Antibody Fv mutants against a bacterial RNA-binding S4 domain protein

The target is a bacterial RNA-binding S4 domain protein: MTTESQTLTLLPGEEFIELYKVLKVQSMTSGGGEAKMVISEGLVTVDGEVETRKRKKVIAGQVVSYNGESVTIVAE

The starting Fv, with VH and VL each numbered sequentially: VH: QVQLVQSGAEVKKPGASVKVSCKASGYTFTNSFLHWVRQAPGQGLEWMGYINLLRDVVKYNEKFRGKATMTSDTSASTAYMELSSLRSDDTAVYYCAREAFYSIYIDYWGQGTTVTVSS VL: DIVMTQSPSTLSASVGDRVTITCKASQDVDDELAWYQQKPGKAPKLLISDATSLQSGVPSRFSGSGSGTEFTLTISSLQPDDFATYFCQQFENAPWTFGQGTKLEIK

This is the structural model for those sequences.
């Protein structure tokens, strides 16, 4: 499986981004509803561990992976 | 300030094409979605699609696939929508609109571009 | 497609009235709903995001409530500037559909 490496920078003053929004912003899913569904189905990992909480707070340094794509959250 | 400035009104004959531009300023263009929304005379709003400007990915409302083509020129902070094979029922105001990445809603709209298709 | 149905389609009210506009989704949209105000000849303006969050610069007489399939926009004391058409839009699933609109007219 090919893993693509991307970064997503937090907005100024933001300490986290909710997990489903990472998938949406990166277009790893078609929108918020698909993002929530694939998270609840256990198809998404944060730092290599399955995460099923759609509103999990993802902070700088963490890596979100879905469907062969990965994105690293970075601080501003 | 965030601004979206659209190209001017267009009058076209059936069968022609039109390309509407939307120039953005006051924010980082590539950290956003740019949506296109139409409003036919006296009608409500209809979502046509967006472009994810970070990933250069377009998602169309399937109703407009093949009718609309959405592109961008990142160096000019400008998005485009081209409508092909125009018919009289394509007459509408066409808006571009920004969704900031972390807001997940449209927060700023362009002024609209009126496209009139008539014989 | 998620169908967004607004009620009423037209609402007549007087300055000072409390008005409520309803938006019903055909499927659960969680809190992924926005409200817009549109005046004639102008682009829509965002009022409420995430069903309940008032946008900066929007008067506090506007409020939003609801989640899932039923949402309301309330104006607690109607002002002359509030006569406009109001739209909801869902952002849960593509296409990001709008309600058909509610025209608020002066009585």
């Amino acid at each position: 499986m090919t893993t693509e490496s991307q970064t997503l920078t937090l907005l100024p003053g933001e300490e986290f981004i909710e997990l489903y929004k990472v998938l949406k912003v990166q277009s790893m899913t078609s929108g918020g509803g698909e993002a929530k569904m694939v998270i609840s189905e256990g198809l998404v990992t944060v730092d290599g561990e399955v995460e099923t909480r759609k509103r999990k707070k993802v902070i700088a340094g963490q890596v979100v992976s879905y469907n062969g794509e990965s994105v690293t959250i970075v601080a501003e | 300030q965030v601004q979206l400035v659209q190209s001017g009104a267009e009058v076209k004959k059936p069968g022609a094409s039109v390309k509407v531009s939307c120039k953005a300023s006051g924010y980082t263009f590539t950290n956003s979605f740019l949506h296109w929304v139409r409003q036919a005379p006296g009608q409500g709003l209809e979502w046509m699609g967006y472009i994810n400007l970070l990933r250069d990915v377009v998602k169309y409302n399937e109703k407009f696939r093949g009718k609309a083509t959405m592109t961008s020129d990142t160096s000019a902070s400008t998005a485009y929508m081209e409508l092909s094979s125009l018919r009289s029922d394509d007459t509408a105001v066409y808006y571009c609109a920004r969704e900031a990445f972390y807001s997940i809603y449209i927060d700023y709209w362009g002024q609209g571009t009126t496209v009139t298709v008539s014989s | 497609d998620i169908v967004m149905t607004q009620s009423p389609s037209t609402l007549s009210a007087s300055v000072g009235d409390r008005v409520t506009i309803t938006c019903k989704a055909s499927q659960d949209v969680d809190d992924e709903l926005a409200w817009y105000q549109q005046k004639p000849g102008k682009a829509p303006k965002l009022l409420i995001s995430d069903a309940t969050s008032l946008q900066s610069g929007v008067p506090s007489r506007f409020s939003g409530s609801g989640s899932g399939t039923e949402f309301t926009l309330t104006i607690s004391s109607l002002q002359p500037d509030d006569f406009a058409t109001y739209f909801c839009q869902q952002f849960e699933n593509a296409p990001w559909t709008f309600g058909q609109g509610t025209k608020l007219e002066i009585k």

All structures and outcomes here are computed predictions, and none has been tested by experiment.

What happens when VH R55Y puts a tyrosine in CDR-H2?

Result: Predicted affinity falls, and the starting design remains the parent sequence. VH Arg55 rests against target Gln26, hydrogen-bonds to its side chain and backbone, and forms a salt bridge with target Glu69. The mutant cannot be placed reliably on the target, so the lost charge is only a possible cause.

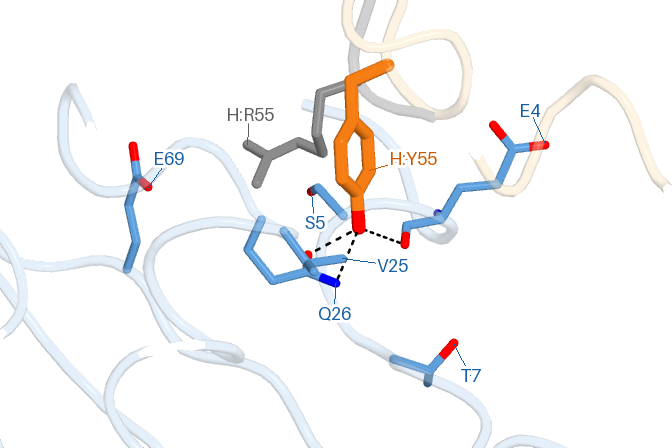
VH R55Y near target Val25, Gln26 and Glu69, with the old side chain gray, the new one orange and target residues blue. Dashes in these pictures mark polar contacts in a single prediction; the text counts only contacts that most of the models share.

How does VL D30Q, which exchanges an acid for a neutral amide in CDR-L1, fare?

Result: It is expected to hurt and is dropped. VL Asp30 forms salt bridges with a basic patch made of target Lys36, Lys54 and Arg55. Glutamine cannot pair with those charges in the same way, a plausible cause, although the mutant's binding geometry is uncertain.

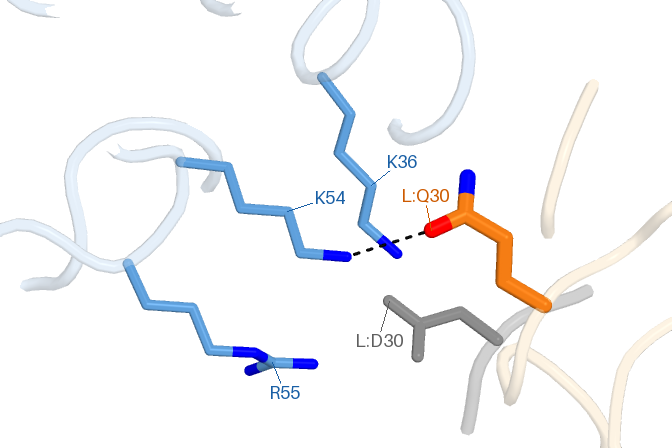
VL D30Q with target Lys36, Lys54 and Arg55.

What does reversing a charge in CDR-H3 with VH E99R do?

Result: Predicted affinity is far lower, so the parent sequence stays. VH Glu99 forms a salt bridge with target Lys24. No dependable complex emerges for the mutant, but an arginine facing that lysine would presumably turn attraction into repulsion.

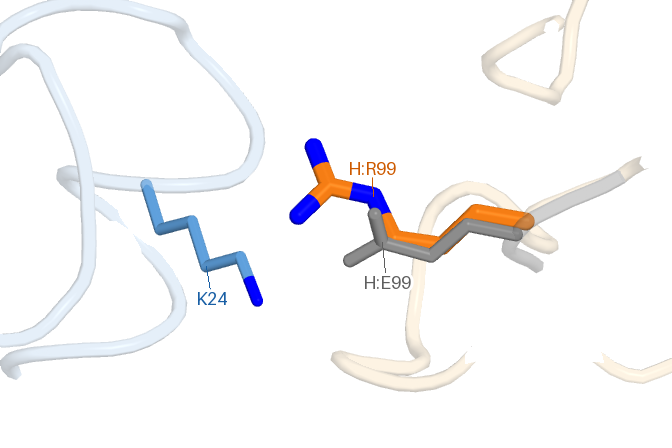
VH E99R, overlaid on the parent's pose, beside target Lys24.

What if VH F33D replaces a ring in CDR-H1 with a small acid?

Result: The mutation is predicted to be damaging and is not kept. VH Phe33 lies against target Val25. The mutant's placement is uncertain, but aspartate is costly to remove from water and is probably a poor partner for this nonpolar side chain.

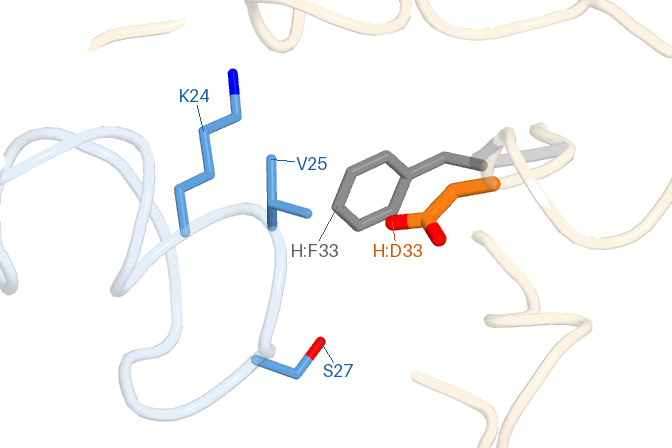
VH F33D, overlaid on the parent's pose, with target Lys24, Val25 and Ser27.

How does VL E92W, which trades an acid in CDR-L3 for a large aromatic, compare?

Result: Predicted affinity rises sharply, and this mutant becomes the parent sequence. Both VL Glu92 and VL Trp92 form a backbone-to-backbone hydrogen bond with target Gly33 and sit against target Gly33 and Lys36. The glutamate's salt bridge to Lys36 goes, but VL Asp31 gains one with that lysine.

Glycine leaves the surface of a helix exposed, and a broad, flat ring probably covers it well. The gain comes despite losses elsewhere: VL Asp30 parts from target Lys54, VL Glu32 loses its hydrogen bond to target Tyr20, and VL Trp96 loses contact with target Ser30.

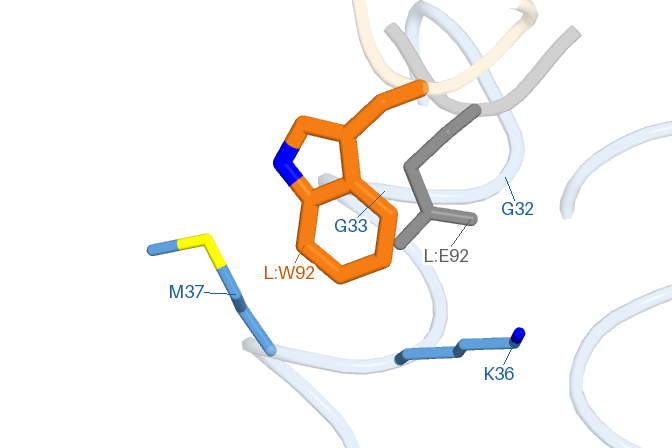
VL E92W with target Gly32, Gly33, Lys36 and Met37.

What follows when VH Y102M places a flexible methionine in CDR-H3?

Result: Predicted affinity is lower, and tyrosine stays. In this parent, VH Tyr102 nestles among target Leu10, Leu11, Glu14 and Ile17, hydrogen-bonds to the Leu11 backbone, and uses its own backbone to bond with target Lys21. Methionine touches only Leu11 and Ile17 and makes neither bond, suggesting that nonpolar character alone is not enough here.

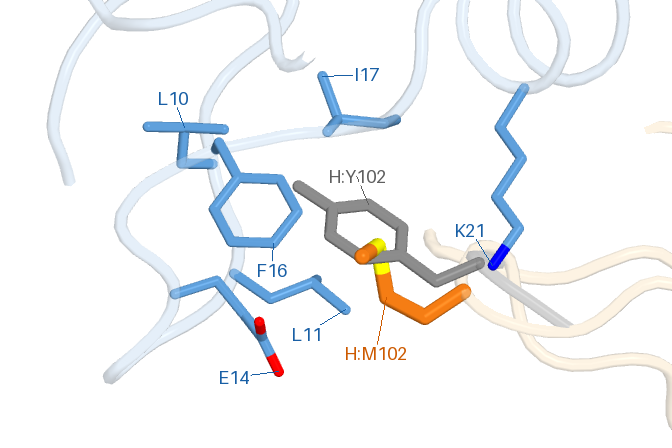
VH Y102M with target Leu10, Leu11, Glu14, Ile17 and Lys21.

What comes of VH R55K, a swap of one basic residue for another in CDR-H2?

Result: It is predicted to be advantageous and joins the parent sequence. VH Arg55 at this stage touches target Gln26 and hydrogen-bonds to its backbone. Lysine stays against Gln26 but bonds to the side chains of target Gln6 and Gln26, while VH Tyr50 gains a hydrogen bond to the backbone of target Ser30. The compact amino group may fit these glutamines better.

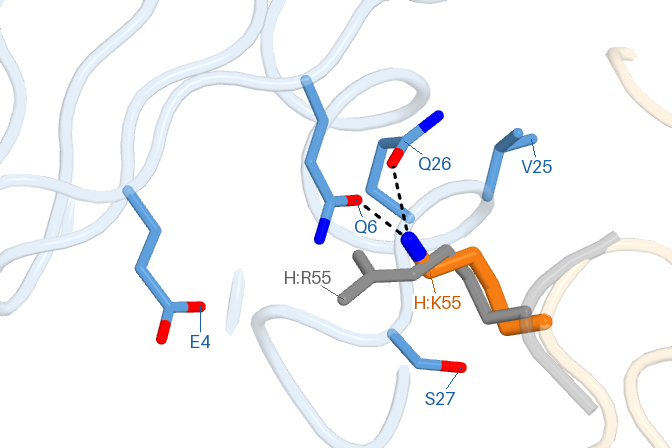
VH R55K with target Gln6, Val25, Gln26 and Ser27.

And if VH K55Q makes that position neutral?

Result: Predicted affinity falls, so lysine is retained. VH Gln55 still touches target Gln26, but the hydrogen bonds to target Gln6 and Gln26 disappear, as does the one from VH Tyr50 to target Ser30. Glutamine can donate hydrogen bonds too, so what it lacks is probably lysine's reach or charge.

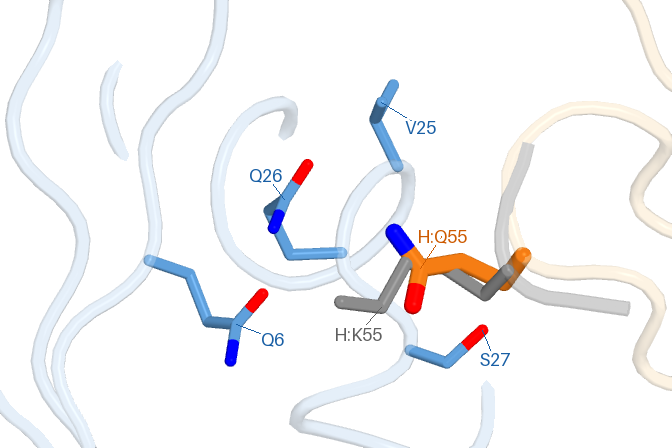
VH K55Q with target Gln6, Val25, Gln26 and Ser27.

How does a branched side chain in CDR-H3, from VH Y102I, perform?

Result: This mutation is expected to hurt and is set aside. VH Ile102 reaches only target Leu11. It gives up the tyrosine's contacts with target Glu14 and Ile17 and the hydrogen bonds with Leu11 and Lys21. Isoleucine seems too short to span this loop, and it has no polar tip.

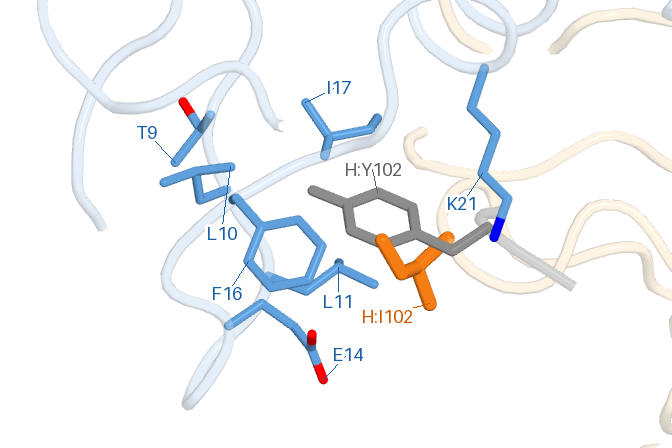
VH Y102I with target Leu11, Glu14, Ile17 and Lys21.

What is the effect of VL D31F, from acid to aromatic in CDR-L1?

Result: It is predicted to be tolerated, with no clear gain, and the parent sequence is unchanged. VL Asp31 forms salt bridges with target Lys36 and Arg55, whereas phenylalanine finds no lasting partner. VH Ile104 also loses contact with target Lys21, and VL Glu32 with target Gly32. A new hydrogen bond from VL Asn93 to the backbone of target Glu34 may compensate, but the contacts do not fully explain the even outcome.

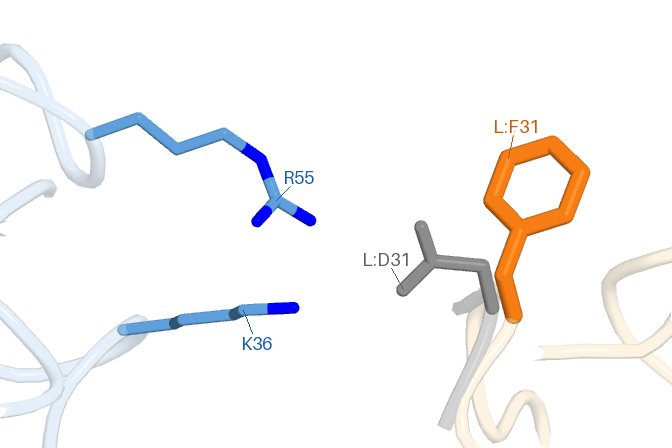
VL D31F with target Lys36 and Arg55.

What happens when VH E99A trims a CDR-H3 side chain to a methyl group?

Result: Predicted affinity falls steeply, and glutamate stays. Alanine cannot form the salt bridge that VH Glu99 makes with target Lys24, and the mutant has no trustworthy modelled position. Since alanine adds neither bulk nor positive charge, this result and VH E99R together suggest that the acid itself matters.

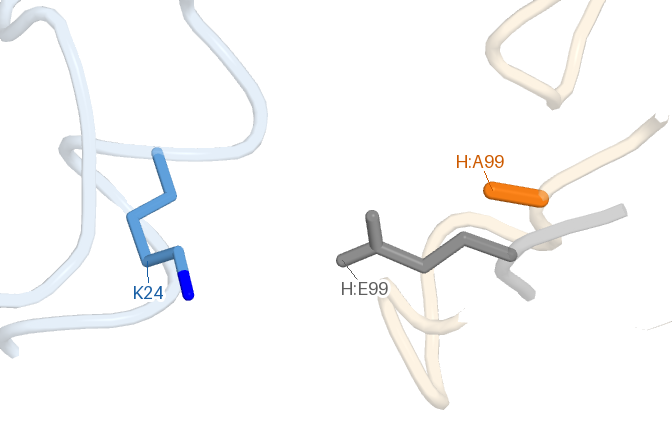
VH E99A beside target Lys24.

What does adding a hydroxyl in CDR-H3 through VH F101Y do?

Result: The mutant's predicted affinity is lower, and it is not carried forward. VH Phe101 leans on target Val25. Tyrosine keeps that contact, reaches target Leu8 and Leu11, and hydrogen-bonds to the backbone of target Thr9. However, VH Asn31 loses contact with Leu11, and VH Ile104 with target Lys21, so the local gains may come at the expense of other residues.

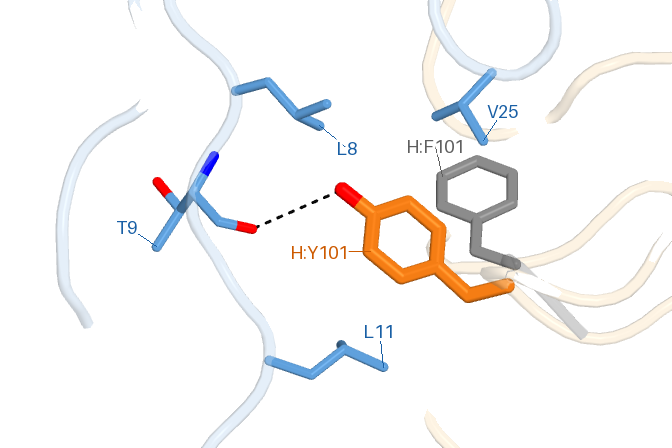
VH F101Y with target Leu8, Thr9, Leu11 and Val25.

How does VL W92E, restoring the CDR-L3 glutamate, behave now that VH Lys55 is present?

Result: It is predicted to be highly damaging, so tryptophan remains. VL Glu92 keeps the backbone bond and contact with target Gly33, but pairs with the charge of target Lys36 instead of lying against it. VL Asp31 loses its bridge to that lysine, VL Glu32 its contact with target Gly32, and VH Tyr50 its bond to target Ser30. Links gained from VL Asp30 to target Arg55 and from VL Glu32 to target Tyr20 apparently cannot make up for the ring.

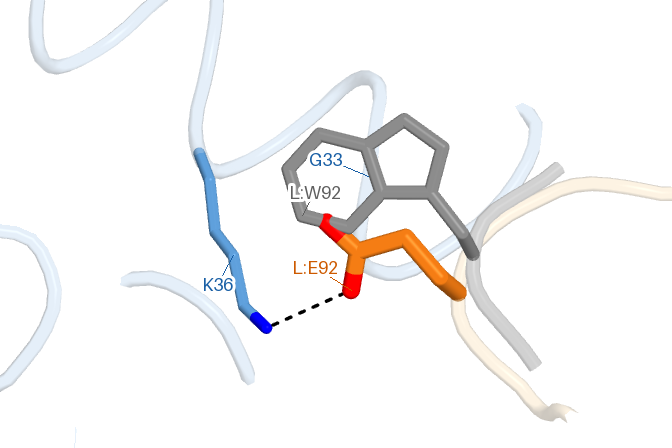
VL W92E with target Gly33 and Lys36.

What about a smaller aromatic further along CDR-L3, with VL W96F?

Result: The mutation is expected to help and enters the parent sequence. VL Trp96 touches target Ser30 and Gly31 in the preceding parent, while phenylalanine touches only Gly31. VH Val57 now meets target Ser27, and VL Asn93 hydrogen-bonds to the backbone of target Glu34, although VH Lys55 loses its bond to target Gln26. The smaller ring may let the surrounding loops settle more comfortably.

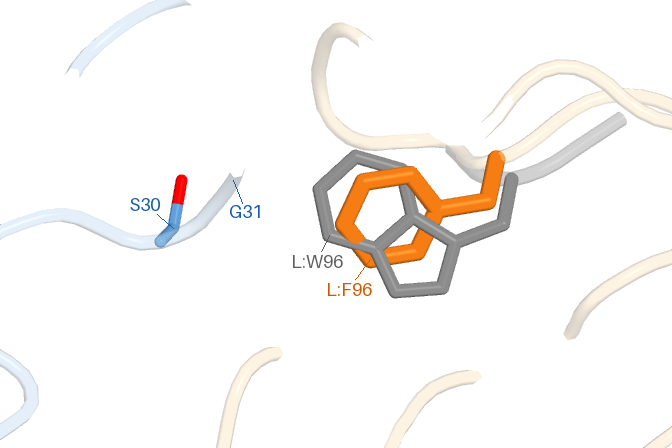
VL W96F with target Ser30 and Gly31.

What if VL E32F replaces the CDR-L1 glutamate with a ring?

Result: Predicted affinity is about the same, and the mutation is not adopted. VL Glu32 touches target Gly32 and forms a salt bridge with target Lys36. Phenylalanine keeps Gly32 and adds target Tyr20, but the bridge is lost, along with that from VL Asp31 to Lys36. New packing may roughly balance the lost charge pairing.

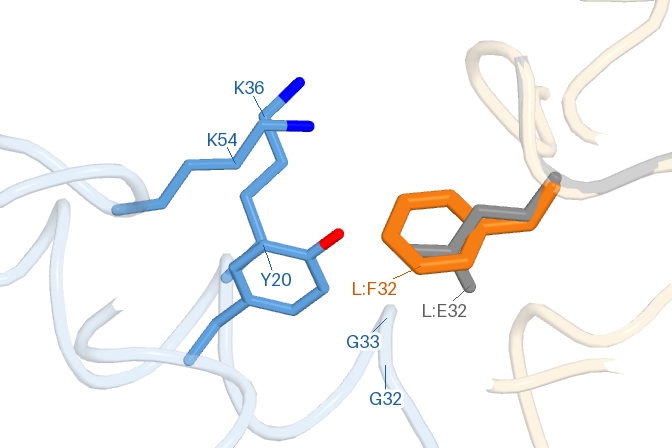
VL E32F with target Tyr20, Gly32 and Lys36.

How does VH F33Y, which adds a hydroxyl in CDR-H1, turn out?

Result: Predicted affinity is much lower, and phenylalanine stays. In the current parent, VH Phe33 rests on target Lys24. Tyrosine exchanges that packing for a hydrogen bond to the Lys24 backbone. Together with VH F33D, this suggests that polar groups suit the site poorly, though the contacts alone do not explain so large a drop.

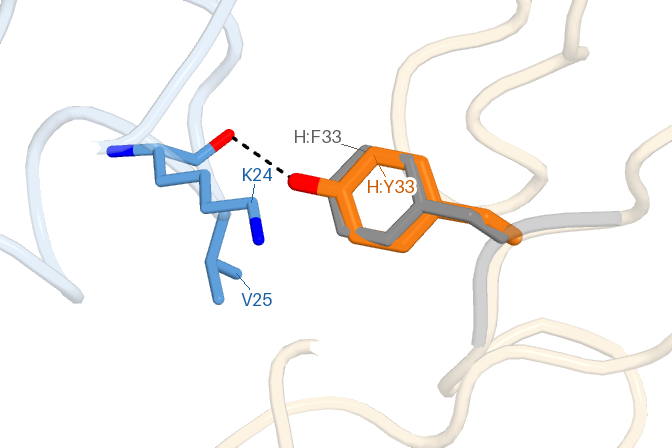
VH F33Y with target Lys24 and Val25.

What does removing a hydroxyl in CDR-H3 through VH Y102F do?

Result: It is predicted to be damaging, and the parent sequence stands. VH Phe102 retains contact with target Leu11 and Ile17 and its backbone bond to target Lys21. It also reaches target Leu8 and Val25, and VH Phe33 regains Val25. Missing are the contact with target Glu14 and the hydrogen bond to the Leu11 backbone. Methionine and isoleucine lose these too, which points to the hydroxyl as an anchor.

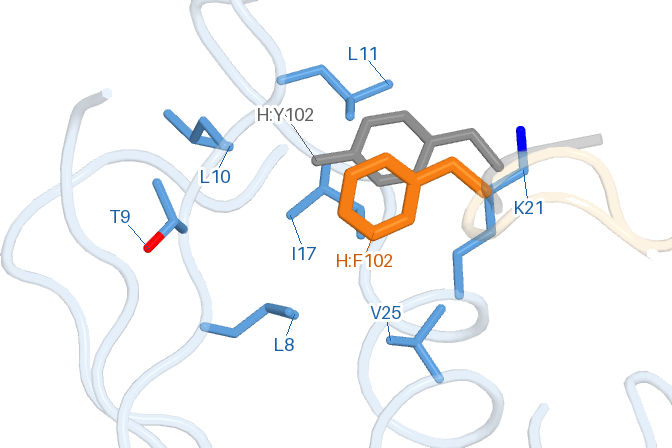
VH Y102F with target Leu8, Leu11, Ile17, Lys21 and Val25.

The best design of the series carries VH R55K with VL E92W+W96F. Its predicted affinity is far higher than that of the start, and its interface is modelled with confidence.

Its sequence is: VH: QVQLVQSGAEVKKPGASVKVSCKASGYTFTNSFLHWVRQAPGQGLEWMGYINLLKDVVKYNEKFRGKATMTSDTSASTAYMELSSLRSDDTAVYYCAREAFYSIYIDYWGQGTTVTVSS VL: DIVMTQSPSTLSASVGDRVTITCKASQDVDDELAWYQQKPGKAPKLLISDATSLQSGVPSRFSGSGSGTEFTLTISSLQPDDFATYFCQQFWNAPFTFGQGTKLEIK

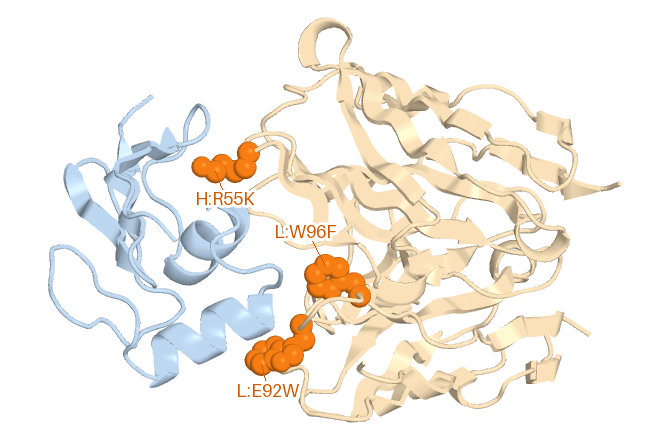
The whole final complex, with the target pale blue, the binder pale orange and the side chains that differ from the start as orange spheres.

In VH, the predictions favor an acid at 99 to pair with target Lys24, and a tyrosine at 102 that both packs into the target's Leu11 to Ile17 loop and bonds to its backbone. They prefer phenylalanines at 33 and 101 against target Lys24 and Val25, and a lysine at 55 beside target Gln6 and Gln26.

In VL, they favor tryptophan at 92 over target Gly33 and Lys36, and the smaller phenylalanine at 96 by target Gly31. Among the CDR-L1 acids facing the target's basic patch, Asp30 is best kept, while Asp31 and Glu32 each tolerate phenylalanine when changed singly.

The changes predicted to cost most are removing or reversing the charge at VH 99, putting tyrosine at VH 33, and returning VL 92 to glutamate. Extra contacts are no guarantee of a gain: VH F101Y and VH Y102F each reach new target residues, yet both lose existing interactions and lower predicted affinity.